# Designing a minibinder against a Levilactobacillus DUF1828 protein

The target is a DUF1828 domain-containing protein from Levilactobacillus.

Target sequence: MDTEARLRSYTNWLRQQYQITHLPDSNSDEISTPFLNHLNDNIRLYVSILNNDKIQLDDDGETLTNLELSGINLSAPLPMRIIQETCQNSAITQNEDTLQVISNTTNFPVIMHQLISTILRIDDISFLKLP

Starting binder: GVIYLTPDEIAEVVREALRRGASVAVVERKHVLDAIVRTEREMRTYSAPPGVRPSLEVRDDGTAELTLRDADGREILVQTAPARRLRLVRNVPR

Backbone model:
Amino acid sequence: MDTEARLRSYTNWLRQQYQITHLPDSNSDEISTPFLNHLNDNIRLYVSILNNDKIQLDDDGETLTNLELSGINLSAPLPMRIIQETCQNSAITQNEDTLQVISNTTNFPVIMHQLISTILRIDDISFLKLP
Amino acid sequence: GVIYLTPDEIAEVVREALRRGASVAVVERKHVLDAIVRTEREMRTYSAPPGVRPSLEVRDDGTAELTLRDADGREILVQTAPARRLRLVRNVPR
């Protein structure tokens, strides 16, 4: 088995770690990912079809809300700067508590990778010692 | 991980958590309702299907009353606890 085959084995295994649940009331899908937040909960993403070729992918406000409920002041300068810079670097938008991206359907793998990465980096604020 | 519950099950979990002195944050999200229960040892997220609607009345005496209603409008929980142990967070979509 060469490295190409090993990478293919990893991606096949990774797909099996995701779960999709259709949410008829909001006409959306929930994706439960294998990645864990600081509460040891699976990170959940929501997919909504907006029109023709546009989709929205977002965390339903889970990331920022969970940090605040864990006692972290997101209005403090350092957390605020981390959130702003992380979102800017990944083209993720913060809409109130929700981290989201709207894109063409063909770009889904990229925006999903970027949103998961952004969520994980912002969730790491939980490790900081803040006044 | 997140534990998924029926409306009646999440009402019972919240009732028991508050009876035992745990803190409960109810988060009304666009897609689900979460109850985040904090004890001295851990935090645990419970998730209910759409249609469970929370409300919280905070009183001057330092208590709060949490009400959960199911999709039919039936009160499946009415529980009073010290206000410091109860939070309601609404992630209201625009």

Every structure here is a computer model, and each effect on binding is predicted from the modelled interface rather than measured.

## 1. V92L

With V92L, the design is about as good a predicted binder as the start. Valine and leucine both only graze target E96, so the extra carbon has little to work with. Elsewhere, binder R87 loses contact with target L69. The starting sequence remains the working design.

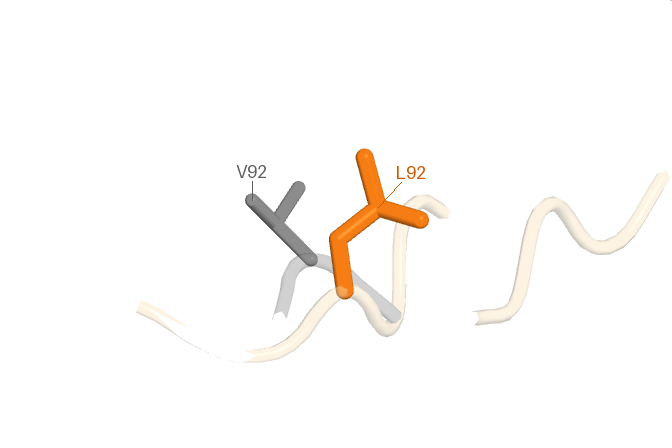
V92L, with no target residue near enough to draw; close-ups show the old side chain in gray, the new one in orange and target residues in blue. Each close-up shows one of several predicted models, with close polar atoms joined by dashes; only those that persist from model to model count as bonds in the text.

## 2. N91D

N91D makes a poorer predicted binder. The asparagine sits at the fringe of target D60, and with aspartate the complex has no reliable pose. Repulsion from this acidic part of the target is a plausible cause. The mutation is dropped.

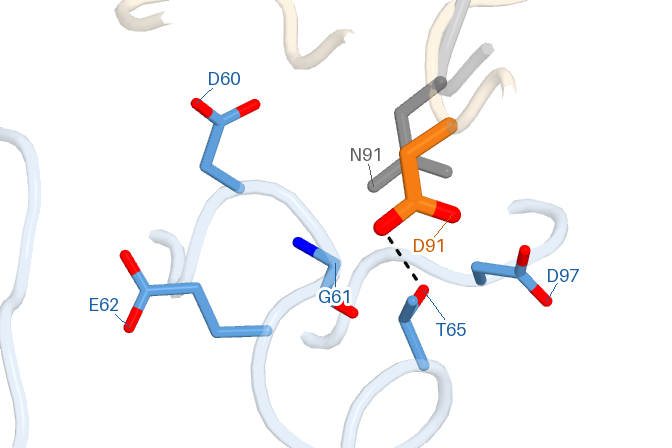
N91D beside target D60, E62, T65 and D97.

## 3. V92Y

V92Y leaves predicted binding about level. The tyrosine finds no consistent partner on the target, suggesting that this loop position contributes little. Valine stays.

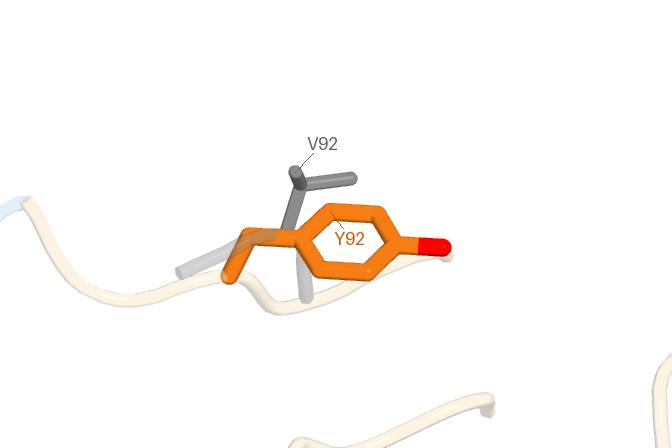
V92Y, with no target residue close enough to show.

## 4. T45R

The T45R design is a poorer predicted binder. Threonine, on a binder strand, hydrogen-bonds to target D41. Arginine could in principle pair with that acid, but its bulk and the nearby target R44 may get in the way. The modelled pose is too uncertain to tell, and threonine is kept.

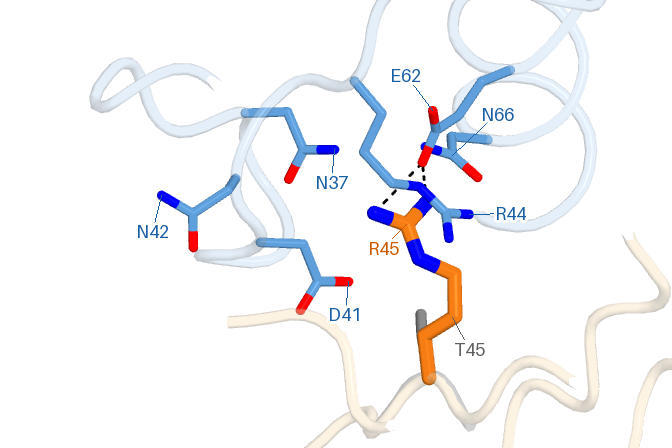
T45R near target D41, N42, R44 and E62.

## 5. Y4F

Y4F also gives a poorer predicted binder. Tyrosine, on the binder's first strand, hydrogen-bonds to target E30, and phenylalanine lacks the hydroxyl for that job. The lost bond is a likely explanation, though the mutant yields no dependable pose to inspect. Y4 stays.

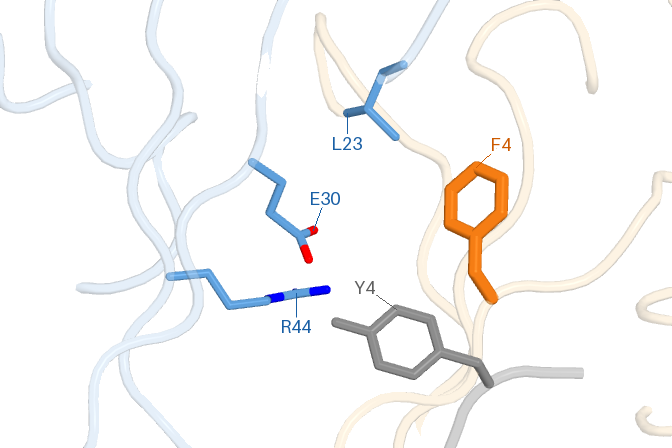
Y4F with target L23, E30 and R44.

## 6. H31R

H31R produces a better predicted binder. The histidine in this binder loop rests against target L23, Y46 and D60 and hydrogen-bonds to S26 and S28. Arginine keeps most of that, including a backbone hydrogen bond to D60, and adds a hydrogen bond to S48 and salt bridges with D58 and D60.

A long side chain with a positive tip seems well suited to a site where nonpolar surface leads to a pair of acids. Although binder A25 and V27 lose their contacts with target L69 and T65, this becomes the working design.

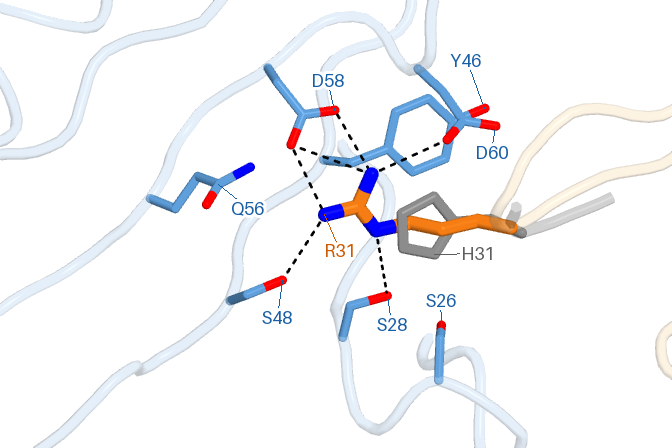
H31R among target S26, S28, Y46, S48, D58 and D60.

## 7. V32R

Adding V32R makes a far better predicted binder. Valine leans on target Y46, whereas arginine forms a salt bridge with target E30. Binder R29 also gains a salt bridge with target D60. These charge pairs appear to outweigh both the new arginine's closeness to the positive target R44 and a few lost contacts, including one between binder Y4 and target E30. The working design now carries H31R/V32R.

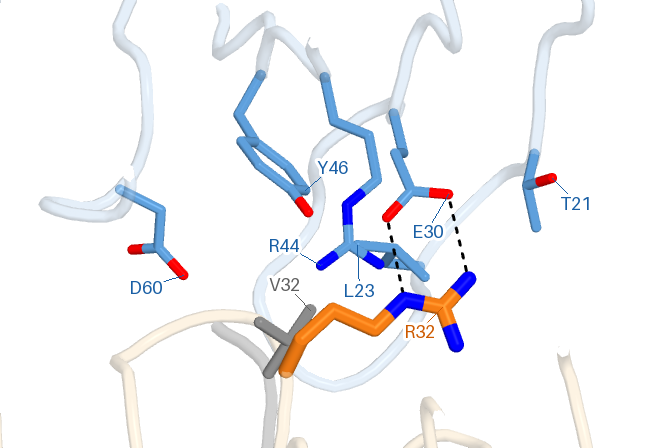
V32R with target E30, R44, Y46 and D60.

## 8. R31N

With R31N, the design is a much poorer predicted binder. The short, neutral asparagine gives up the salt bridges to target D58 and D60 and hydrogen-bonds to E30 and Y46 instead. The whole binder shifts, and its V2 loses contact with target R44. Position 31 seems to help set the pose, and arginine is retained.

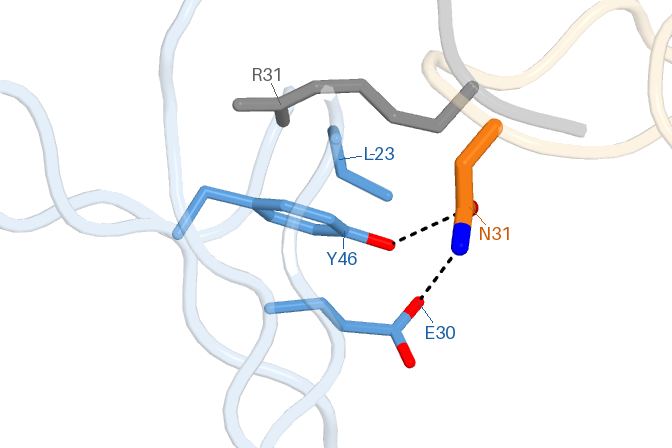
R31N with target L23, E30 and Y46, the earlier binder overlaid on the new pose.

## 9. R31K

R31K is roughly as good a predicted binder as the working design. Lysine still lies against target S26, Y46 and D60 and keeps the backbone hydrogen bond to D60, but shows neither salt bridge. Length and positive charge may therefore matter more than arginine's exact bonds. With no clear gain, R31 stays.

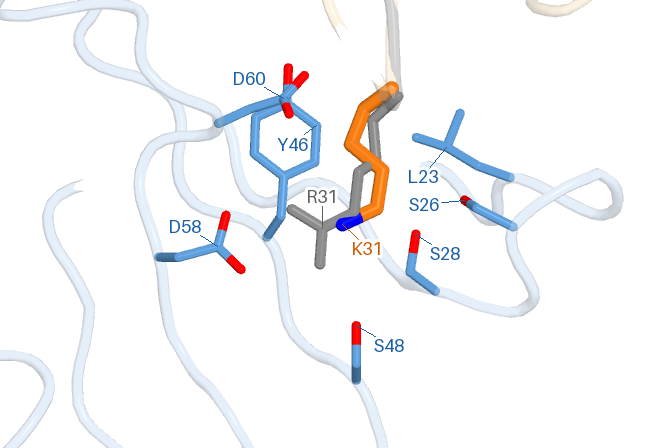
R31K among target S26, Y46, D58 and D60.

## 10. Y4F

Tried on the H31R/V32R background, Y4F gives a far poorer predicted binder. Here tyrosine only brushes target E30, S32 and R44, and phenylalanine brushes E30 and R44, so the local contacts do not explain a drop this large. Further off, binder R29 loses its salt bridge with target D60, hinting at an indirect effect. Tyrosine is kept again.

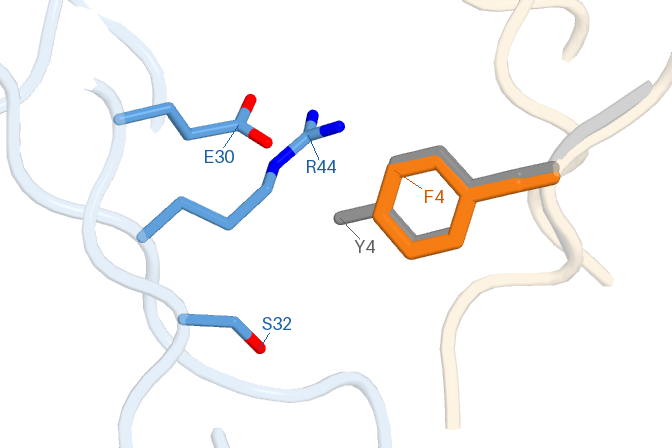
Y4F near target E30, S32 and R44.

## 11. R20A

R20A yields a better predicted binder. The position is in the binder's helix, and neither residue makes lasting contact with the target. Binder R87 gains a contact with target L69, but how the mutation would bring that about is unclear. The working design becomes R20A/H31R/V32R.

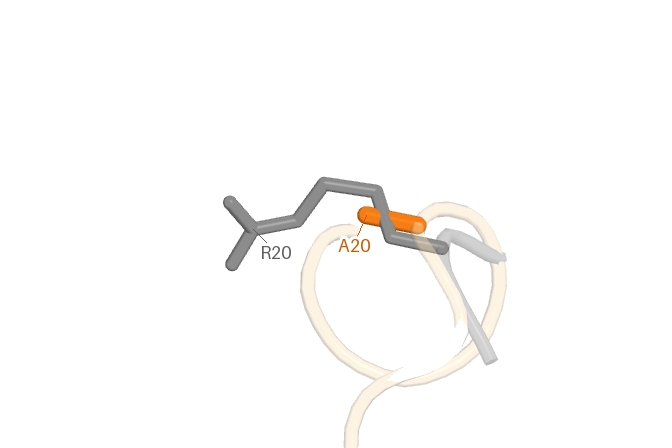
R20A, with no target residue in drawing range.

## 12. R31N

On this new background, R31N again makes a much poorer predicted binder. Asparagine once more trades the salt bridges with target D58 and D60 for hydrogen bonds to E30 and Y46, while binder Y4 loses its own bond to E30. The added bonds seem a poor substitute for a long, charged side chain, and R31 remains.

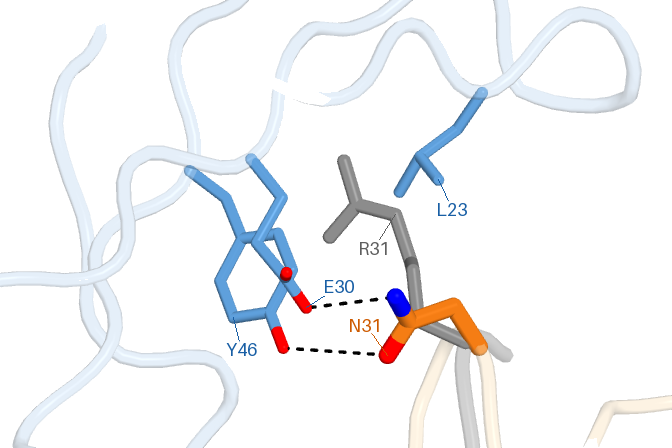
R31N beside target L23, E30 and Y46, with the previous binder superimposed on the new pose.

## 13. V2K

The V2K design is a far poorer predicted binder. Valine, near the binder's N terminus, nestles against target D41 and R44. Lysine keeps those contacts and adds hydrogen bonds to D41 and N42 and a salt bridge with E62, but it also puts positive charge beside R44.

That repulsion may be the cost, along with the loss of binder Y4's bond to target E30 and binder V27's contact with target T65. More bonds at one residue need not improve the whole interface. Valine stays.

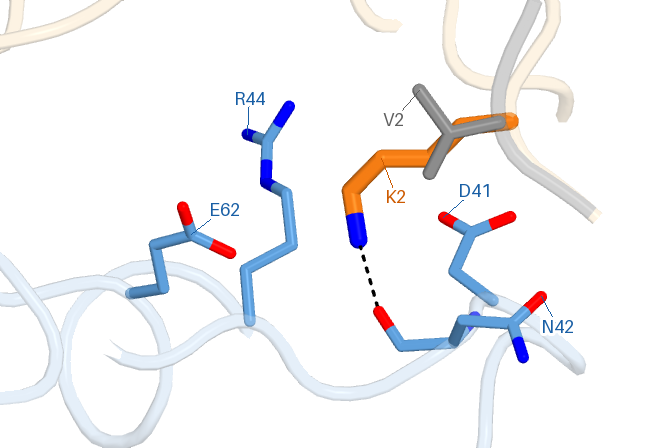
V2K with target D41, N42, R44 and E62.

## 14. K30H

K30H is a poorer predicted binder than the working design. Lysine skims target S26 and D60, and histidine skims only D60. Such faint contacts explain little, though losing a positive charge near an acid could contribute. The mutation is not kept.

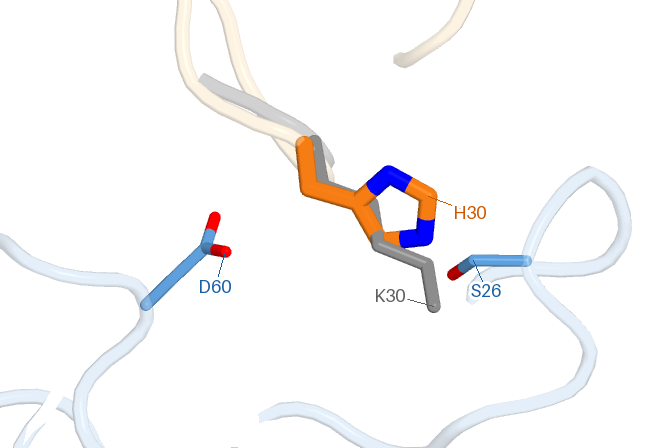
K30H near target S26 and D60.

## 15. S47N

S47N makes a much poorer predicted binder. Serine, on the same binder strand as T45, hydrogen-bonds to target R44, while asparagine makes only glancing contact. Binder P50 and R87 also part from target D25 and L69. The small hydroxyl probably fits a spacing that the larger amide cannot, so serine is retained.

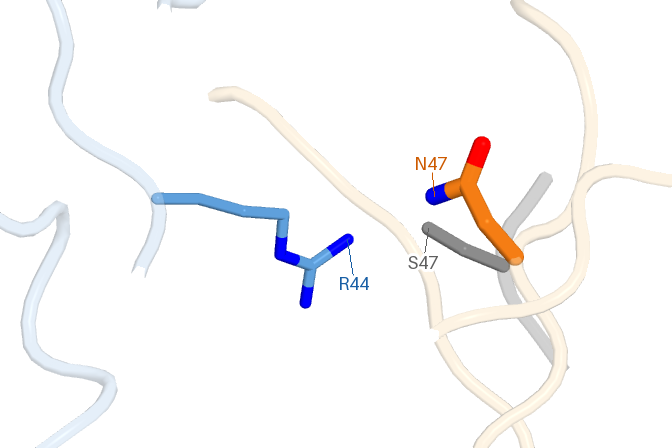
S47N and target R44.

## 16. G1Y

With G1Y, the design is neither a clearly better nor a clearly poorer predicted binder. Tyrosine keeps glycine's backbone hydrogen bond to target N40 and lays its ring against target L36 and N42. The terminus seems to have room for bulk without profiting from it. Glycine stays.

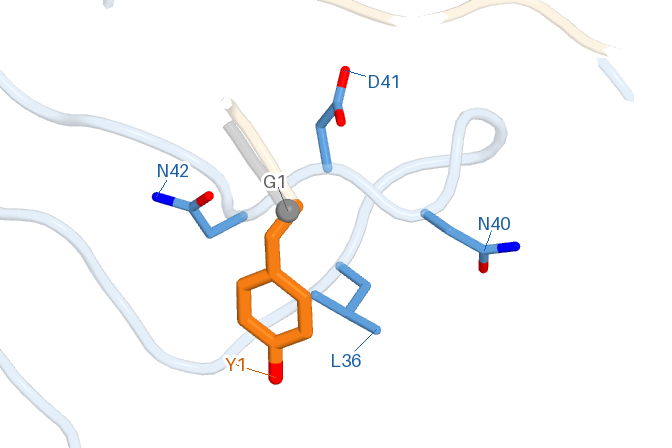
G1Y with target L36, N40, D41 and N42.

## 17. R31G

R31G gives a far poorer predicted binder. Without a side chain, the residue loses its contacts with target L23, Y46, S48, D58 and D60, and only just reaches D25. Neighbouring binder residues R29 and K30 form new bonds, apparently too little to compensate. As with asparagine, a short residue seems unable to fill this site, and R31 is kept.

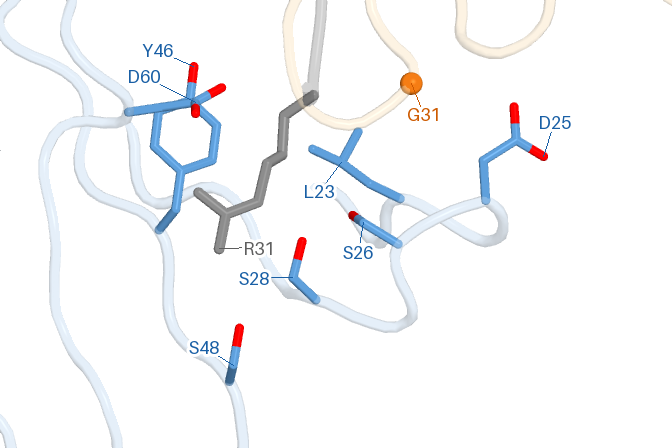
R31G among target L23, D25, S26, Y46, S48 and D60.

## 18. R29H

The R29H design is a much poorer predicted binder. Arginine lies along target D60 and E62 and forms a salt bridge with D60. Histidine, shorter and mostly neutral, bonds to the backbone of D60 and touches E62 and T65. Losing the charge pair likely costs more than is saved by easing repulsion from target R44. Arginine stays.

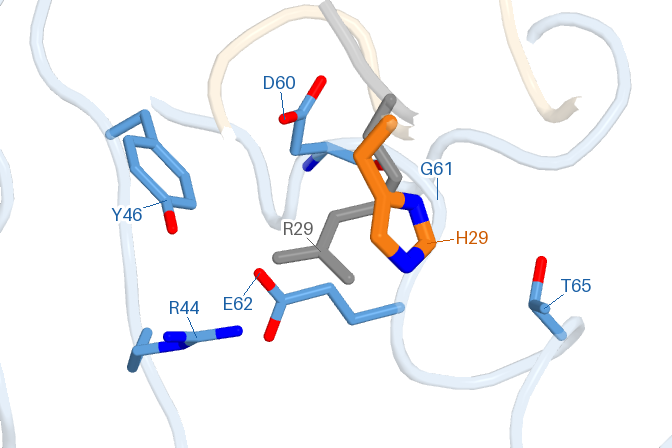
R29H with target R44, D60, E62 and T65.

## 19. P93R

P93R leaves the design about equal as a predicted binder. Proline has no regular partner on the target, and arginine only grazes target E96, presumably too loosely for the opposite charges to help. It is not carried forward.

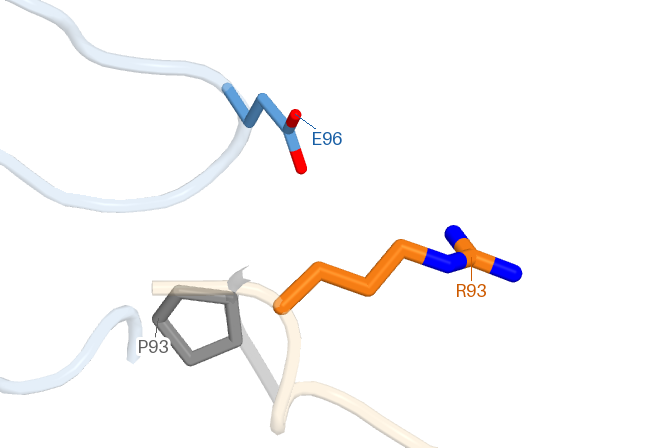
P93R near target E96.

## What this target wants from a binder

The best design is R20A/H31R/V32R, a far better predicted binder than the start, with a confidently modelled interface.

Final binder: GVIYLTPDEIAEVVREALRAGASVAVVERKRRLDAIVRTEREMRTYSAPPGVRPSLEVRDDGTAELTLRDADGREILVQTAPARRLRLVRNVPR

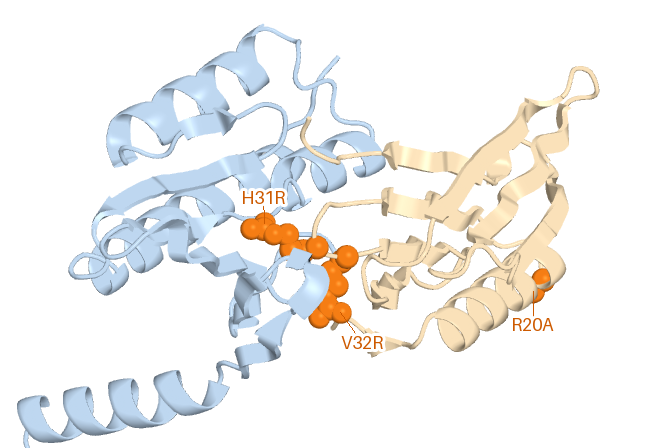
The final complex, with the target in pale blue, the binder in pale orange and the mutated side chains as orange spheres.

Above all, the predictions favor long, positive side chains in the binder loop spanning positions 29 to 32. Position 31 takes arginine or lysine, lying across target Y46 toward D58 and D60. Arginine at 32 pairs with target E30, and arginine at 29 with target D60. Asparagine or glycine at 31 and histidine at 29 or 30 are best avoided.

Around target D41 and R44, the models prefer the compact, uncharged binder residues V2, T45 and S47, with the two hydroxyls forming hydrogen bonds. Lysine at 2, arginine at 45 and asparagine at 47 all lower predicted binding, so positive charge does not help everywhere. Binder position 4 favors tyrosine, which can bond to target E30, over phenylalanine.

At the edges, binder position 91 does better with asparagine than aspartate, and alanine is favored over arginine at 20 for reasons the contacts leave open. The substitutions tried at 1, 92 and 93 make little predicted difference.